User: The target is a bacterial nucleotidyltransferase: MTVSIDKARSFLKQKQQARQEQLSLLHARAVADASAIVRMIVQRYNPIRIYQWGSLLRPELFREYSDIDLAVEGVREPERFFRMFGDAERMTDFPLDLLDIEKIAPEFAEIIKMKSIVVYERENQPAHR

The starting binder is: DEEEELIEVIRAAIRYLREVVEEYIRNPGEAALRRLRRRVRFAVRYVLNYYRLFLRRRRRRRR

The two are predicted to dock like this:
């Protein structure tokens, strides 16, 4: 009985560790996709700022169904924003939540900014860096 | 004008949704349908977010 319980605990611990490694790899893939999307948006759409929030910032909570959550400031024309979303969606298999931070109620925008990190901010610099 | 901006947002969304549907018709399948659903959800959410902001601005200007 006691030896059987110890074997069961060891097996479950191994399965939990394997699952944690799987989820860590999944999160790393989502981080890579998000980084590529941010670079594309900066290059093609010249935003003022990009925020990242949600489960991507919390590796221990990230799952197969988790979103990449980004918010963009400074792409004001709706057609450009829609095109930007289409371009970004092609770059990932994760669900993408791309929010126009200038087209939501200010209270929600403030909440998003509080929960986020700034992953890009435009500088007032010459065209060549 | 804000009312003209709302109309332009709606018009842009309709053009986008038309393109998304036409893309699906040209190359249908389960993966294409999932992309279509995500793109529709995105466009609808964008319009609804702006509409809520529009109503808020309209209340601020009430005379």

Expert: Every structure and binding outcome here is predicted by computation, not measured.

User: Tyr16, on the binder's first helix, rests against target Phe82. Does Tyr16Val loosen the binder's hold?

Expert: No, the predicted hold is about the same, so the starting design remains the incumbent. Valine still reaches target Phe82, suggesting that this contact needs no ring.

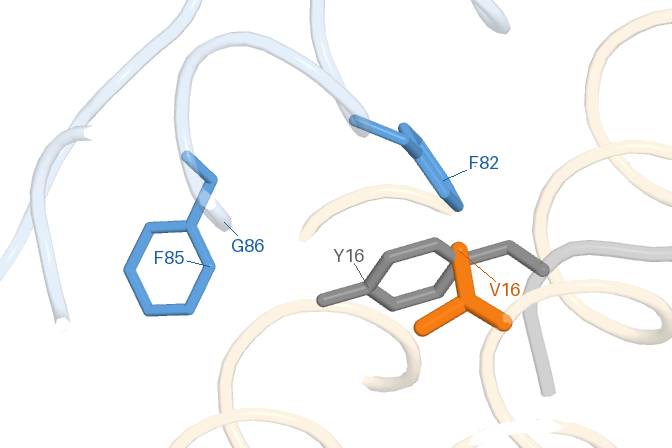
Tyr16Val beside target Phe82, Phe85 and Gly86, with the old side chain gray, the new one orange and target residues blue. Each close-up shows one of several predicted models, with close polar atoms joined by dashes; the text counts only contacts that most of the models share.

User: In the first helix, Ala12 meets target Pro78, Glu79 and Phe82, while Glu23 grazes target Arg90. Evaluate the effect of Ala12Glu/Glu23Lys on affinity.

Expert: There is no discernible effect on predicted affinity, and the incumbent stays. Glu12 keeps alanine's partners, and Lys23 puts a like charge near target Arg90. Binder Arg15 loses its salt bridge while Arg35 gains one, perhaps balancing out.

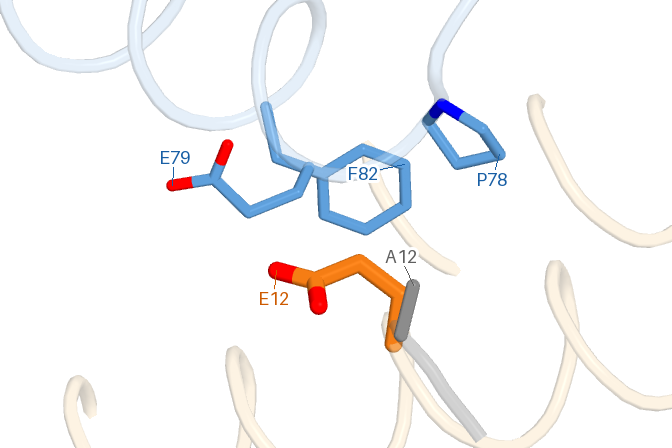
Ala12Glu beside target Pro78, Glu79 and Phe82.

User: Tyr46, in the second helix, contacts target Phe81, Phe82 and Lys103 and hydrogen-bonds to Asp100. What's the verdict on Tyr46Trp?

Expert: Unfavorable: predicted binding is weaker, so the swap is dropped. Tryptophan keeps those contacts and adds target Pro78, but binder Ala12 loses target Phe82, and binder Tyr50 loses its backbone hydrogen bond with target Lys103. The larger ring may nudge its neighbors away.

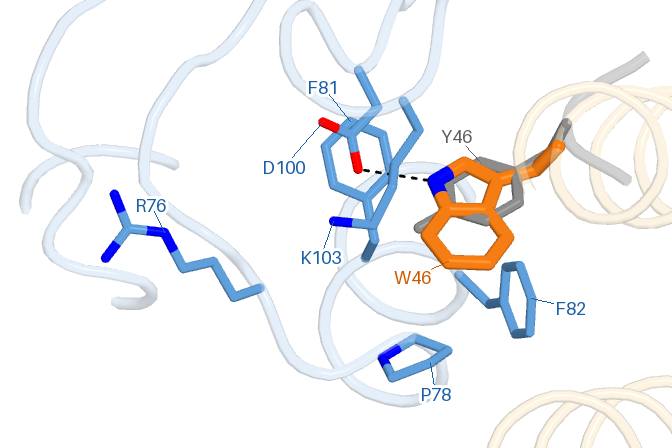
Tyr46Trp among target Pro78, Phe81, Phe82, Asp100 and Lys103.

User: Arg56, late in the second helix, forms a salt bridge with target Glu107. Does Arg56Leu weaken or strengthen binding?

Expert: Neither; modelled binding is steady, and the incumbent stands. Leucine only brushes target Ala105, Pro106 and Glu107, so the bridge probably contributes little.

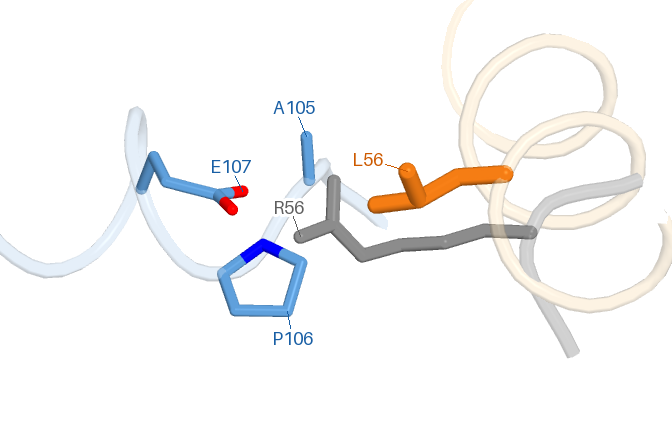
Arg56Leu near target Ala105, Pro106 and Glu107.

User: Ala12 sits against target Pro78, Glu79 and Phe82, and second-helix Arg35 skims target Glu89. Is Ala12Arg/Arg35Tyr neutral?

Expert: No, it is predicted to be highly detrimental and is discarded. The binder docks differently: Arg12 pairs with target Glu107, while Tyr35 covers target Phe81, Phe82 and Phe85 and hydrogen-bonds to the Leu98 backbone. Arginine may fit the original site poorly, or tyrosine may compete for the aromatic patch; neither effect is isolated.

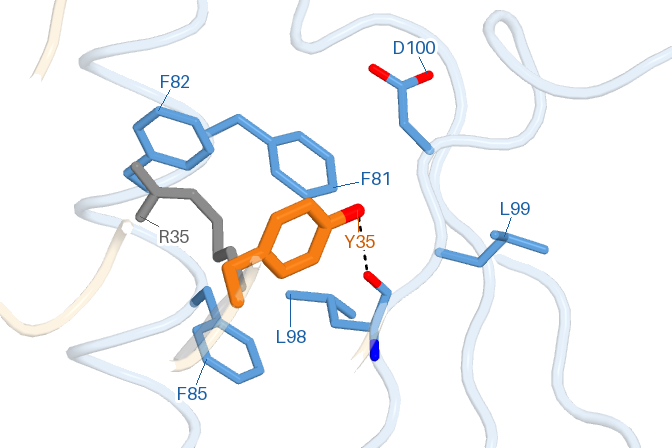
Arg35Tyr near target Phe81, Phe82, Phe85 and Leu98, with the old binder laid onto the new pose.

User: Phe42, in the second helix, lies on target Phe81, Phe82 and Phe85. Does Phe42Tyr reduce the hold?

Expert: No, the computed hold is essentially unaffected, so phenylalanine stays. Tyrosine retains target Phe82 and Phe85, touches Leu98 and hydrogen-bonds to its backbone, but gives up Phe81. Gain and loss may cancel.

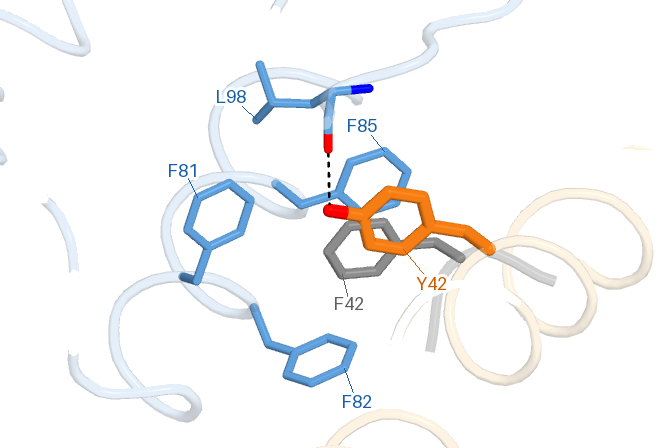
Phe42Tyr beside target Phe81, Phe82, Phe85 and Leu98.

User: In the first helix, Ala13 touches target Phe82 and Arg15 forms a salt bridge with target Glu79. Evaluate Ala13Leu/Arg15Phe.

Expert: Expected affinity hardly moves, and neither swap is kept. Leu13 only grazes target Phe82, and Phe15 finds no lasting partner, suggesting that the salt bridge is dispensable.

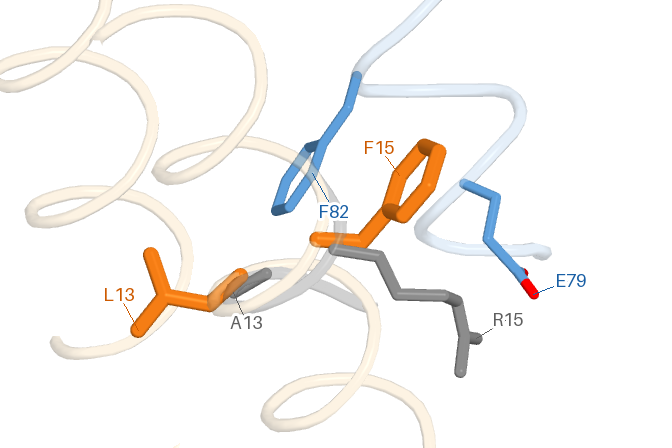
Ala13Leu/Arg15Phe near target Glu79 and Phe82.

User: With Arg15 paired to target Glu79 and Phe42 on the target's three phenylalanines, what's the verdict on Arg15Met/Phe42Leu?

Expert: Indifferent: no real change is predicted, and the incumbent remains. Met15 makes no stable contact, while Leu42 keeps target Phe82 and Phe85. A smaller hydrophobic residue seems adequate, perhaps helped by a new hydrogen bond from binder Arg45 to the target's Leu98 backbone.

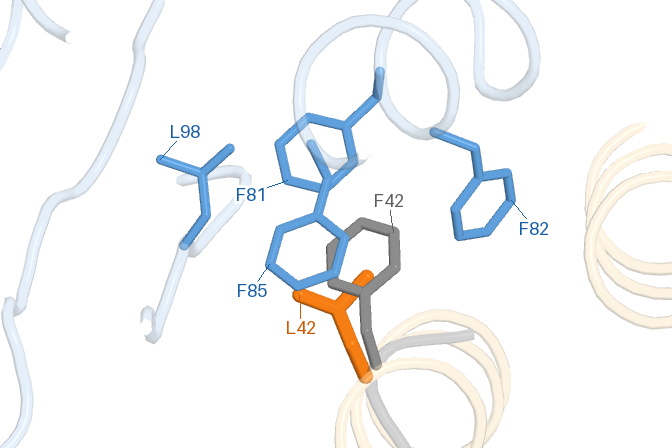
Phe42Leu beside target Phe81, Phe82, Phe85 and Leu98.

User: Tyr16 leans on target Phe82. Does Tyr16Phe weaken or strengthen binding?

Expert: It strengthens predicted binding, and this mutant becomes the incumbent. Phe16 reaches both target Phe82 and Phe85, so removing the hydroxyl plausibly lets the ring cover more hydrophobic surface. Binder Arg38 also trades its salt bridge with target Glu89 for contact with Pro95 and a hydrogen bond to the Asp93 backbone.

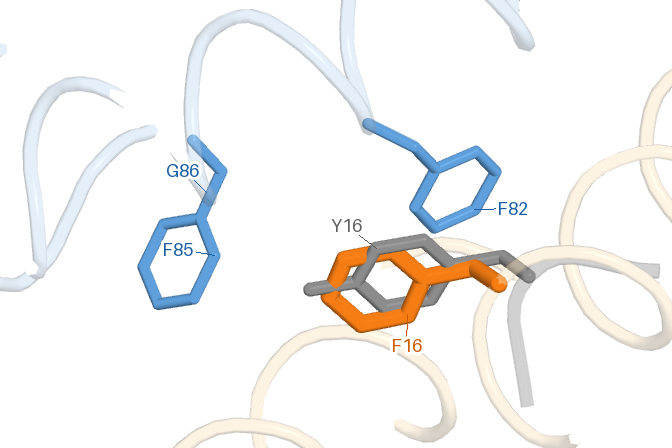
Tyr16Phe beside target Phe82, Phe85 and Gly86.

User: Second-helix Arg38 now meets target Asp93 and Pro95, while Tyr46 meets target Phe81, Phe82, Asp100 and Lys103. Is Arg38Met/Tyr46Phe neutral?

Expert: Yes, it is predicted to be neutral, leaving the incumbent in place. Met38 keeps target Pro95, and Phe46 lies against target Pro78, Phe81 and Phe82. Both positions lose their hydrogen bonds, so nonpolar packing may matter more there.

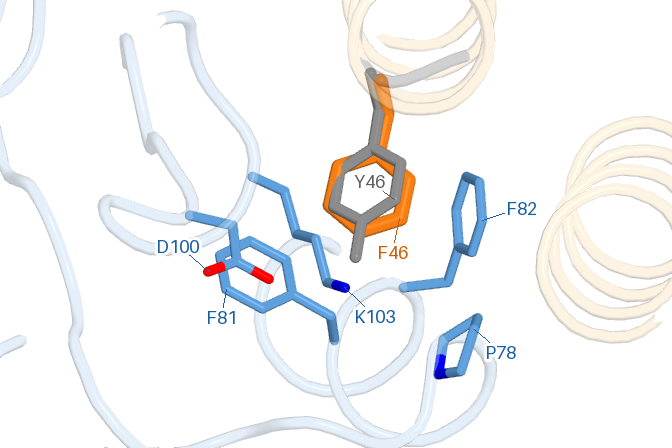
Tyr46Phe among target Pro78, Phe81, Phe82, Asp100 and Lys103.

User: Phe42 and Tyr46 both cover the target's phenylalanine patch, with Tyr46 also reaching target Asp100 and Lys103. Does Phe42Arg/Tyr46Ala reduce the hold?

Expert: Yes, the predicted hold falls sharply, and the mutant is rejected. Arg42 touches target Phe85, hydrogen-bonds to the Leu96 backbone and forms a salt bridge with Asp97. Ala46 reaches only target Phe82. Polar contacts apparently cannot replace both rings, though each swap's share is unknown.

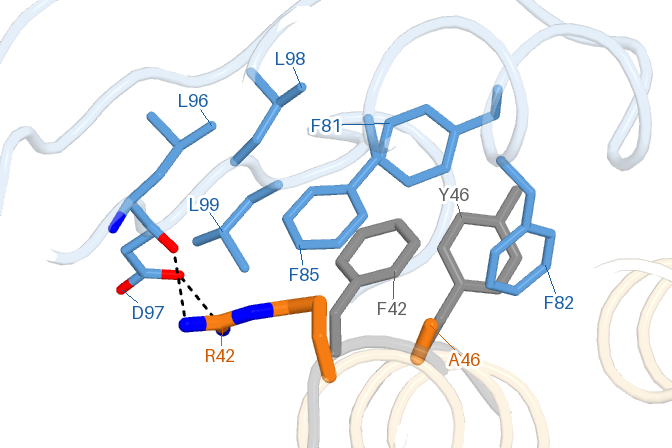
Phe42Arg/Tyr46Ala near target Phe81, Phe82, Phe85, Leu96 and Asp97.

User: Arg15 still pairs with target Glu79, and Phe42 contacts target Phe81, Phe82 and Phe85. Evaluate Arg15Gly/Phe42Trp.

Expert: Predicted affinity increases, and both swaps join Phe16 in the incumbent. Gly15 has no steady partner. Trp42 keeps all three phenylalanines and hydrogen-bonds to the target's Leu98 backbone, a combination that tyrosine, leucine and arginine miss. That may explain the gain, but a contribution from glycine cannot be excluded.

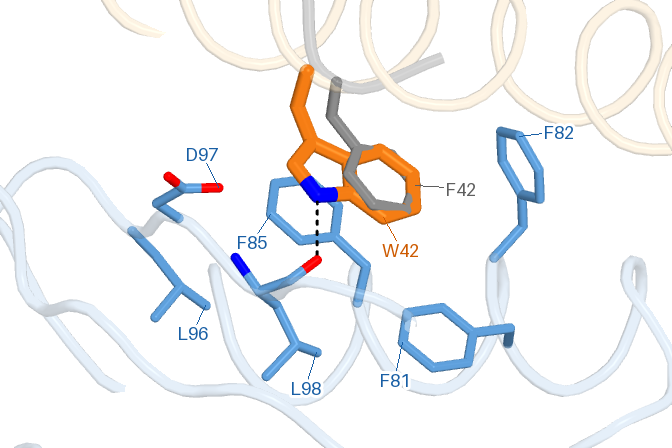
Phe42Trp beside target Phe81, Phe82, Phe85 and Leu98.

User: Phe16 touches target Phe82 and Phe85. What's the verdict on Phe16Tyr in this background?

Expert: Indifferent: computed binding is about the same, so Phe16 stays. Unlike in the starting design, tyrosine now reaches both target rings. Contact with Phe85 may therefore matter more than the hydroxyl itself.

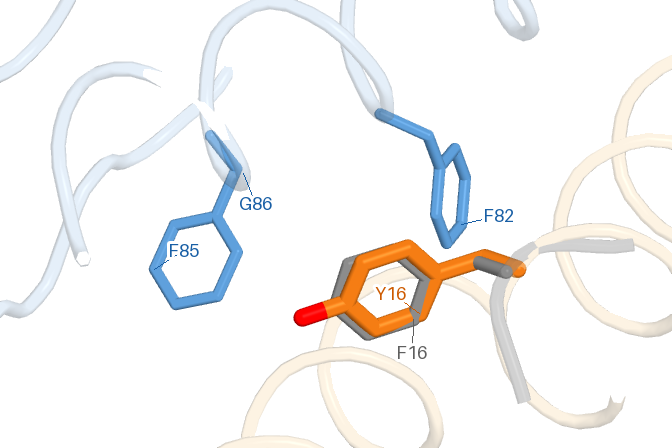
Phe16Tyr beside target Phe82, Phe85 and Gly86.

User: Ala13 rests on target Phe82, and second-helix Leu53 on target Lys103 and Ile104. Does Ala13Ile/Leu53Val weaken or strengthen binding?

Expert: It greatly weakens predicted binding and is dropped. Ile13 keeps target Phe82, but Val53 retains only target Ile104. Binder Glu5 also stops packing against target Lys103, and binder Arg35 loses its bridge to target Glu89. Valine's shorter reach could be responsible, as could the lower helix propensity of both beta-branched residues; the swaps cannot be separated.

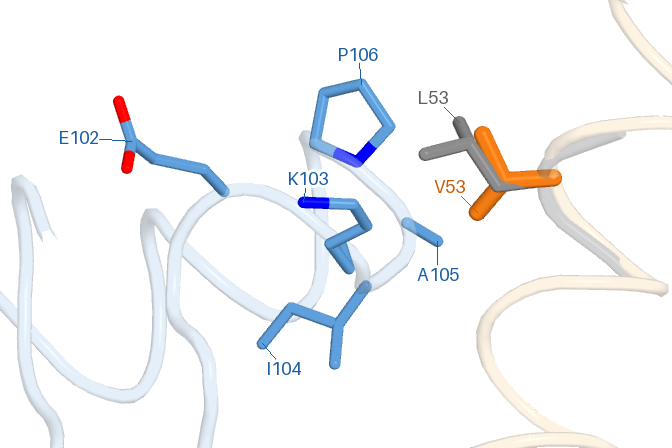
Leu53Val near target Lys103 and Ile104.

User: Arg56 still pairs with target Glu107. Is Arg56Ser neutral?

Expert: Yes, modelled binding holds level, and the incumbent is unchanged. Serine makes no lasting target contact, again suggesting that this bridge is optional.

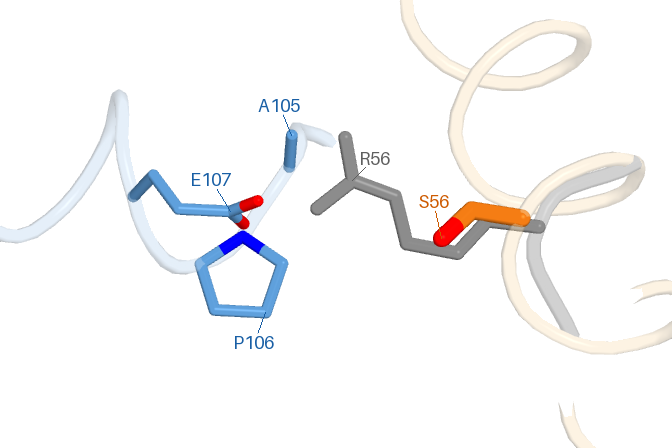
Arg56Ser near target Ala105, Pro106 and Glu107.

User: Ala12 contacts target Pro78, Glu79 and Phe82. Does Ala12Phe reduce the hold?

Expert: Yes, the predicted hold is much weaker, so alanine stays. Phenylalanine meets the same partners, but binder Glu5 and Glu8 lose target Lys103 and Pro78, respectively. Despite new contacts from binder Phe16 and Arg38, the rigid ring may lever the start of the first helix away, whereas the more flexible glutamate can be accommodated.

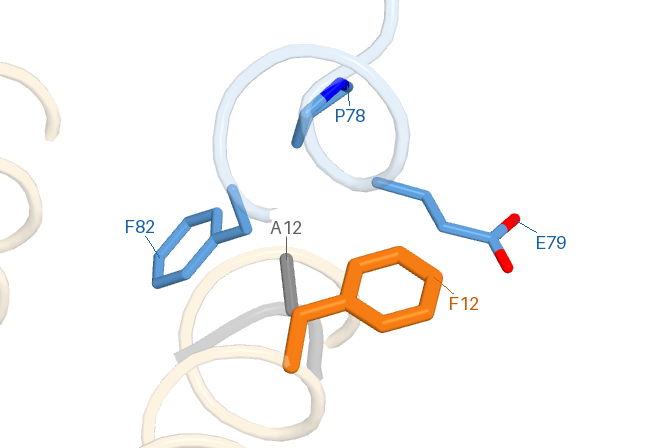
Ala12Phe beside target Pro78, Glu79 and Phe82.

User: Which design comes out best?

Expert: The best predicted binder carries Arg15Gly/Tyr16Phe/Phe42Trp: DEEEELIEVIRAAIGFLREVVEEYIRNPGEAALRRLRRRVRWAVRYVLNYYRLFLRRRRRRRR

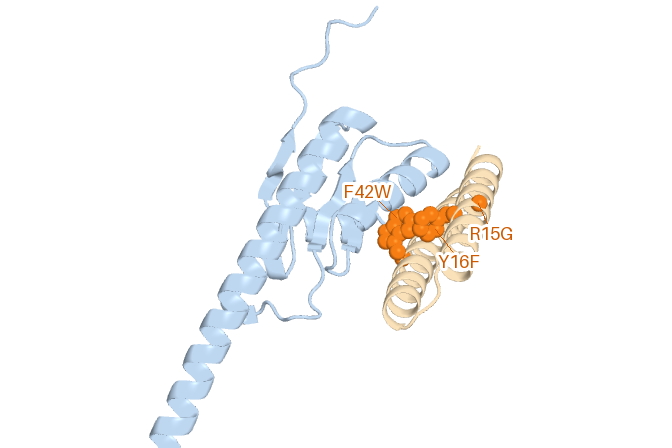
The final complex, with the target pale blue, the binder pale orange and the side chains that differ from the start as orange spheres.

User: What does this target want from a binder?

Expert: The predictions favor hydrophobic coverage of target Phe81, Phe82 and Phe85 by binder positions 16, 42 and 46. Position 16 does best with a ring that reaches Phe85. Position 42 tolerates leucine or tyrosine, but the best design has tryptophan, introduced alongside Gly15, which spans the patch and bonds to the target's Leu98 backbone. Position 46 suits tyrosine or phenylalanine. The salt bridges from binder positions 15 and 56 appear expendable.

The predictions disfavor phenylalanine at 12, tryptophan at 46, and replacing the rings at 42 and 46 with arginine and alanine. They also argue against the pairs Ala12Arg/Arg35Tyr and Ala13Ile/Leu53Val, leaving small residues at 12 and 13 and leucine at 53 as the safer choices.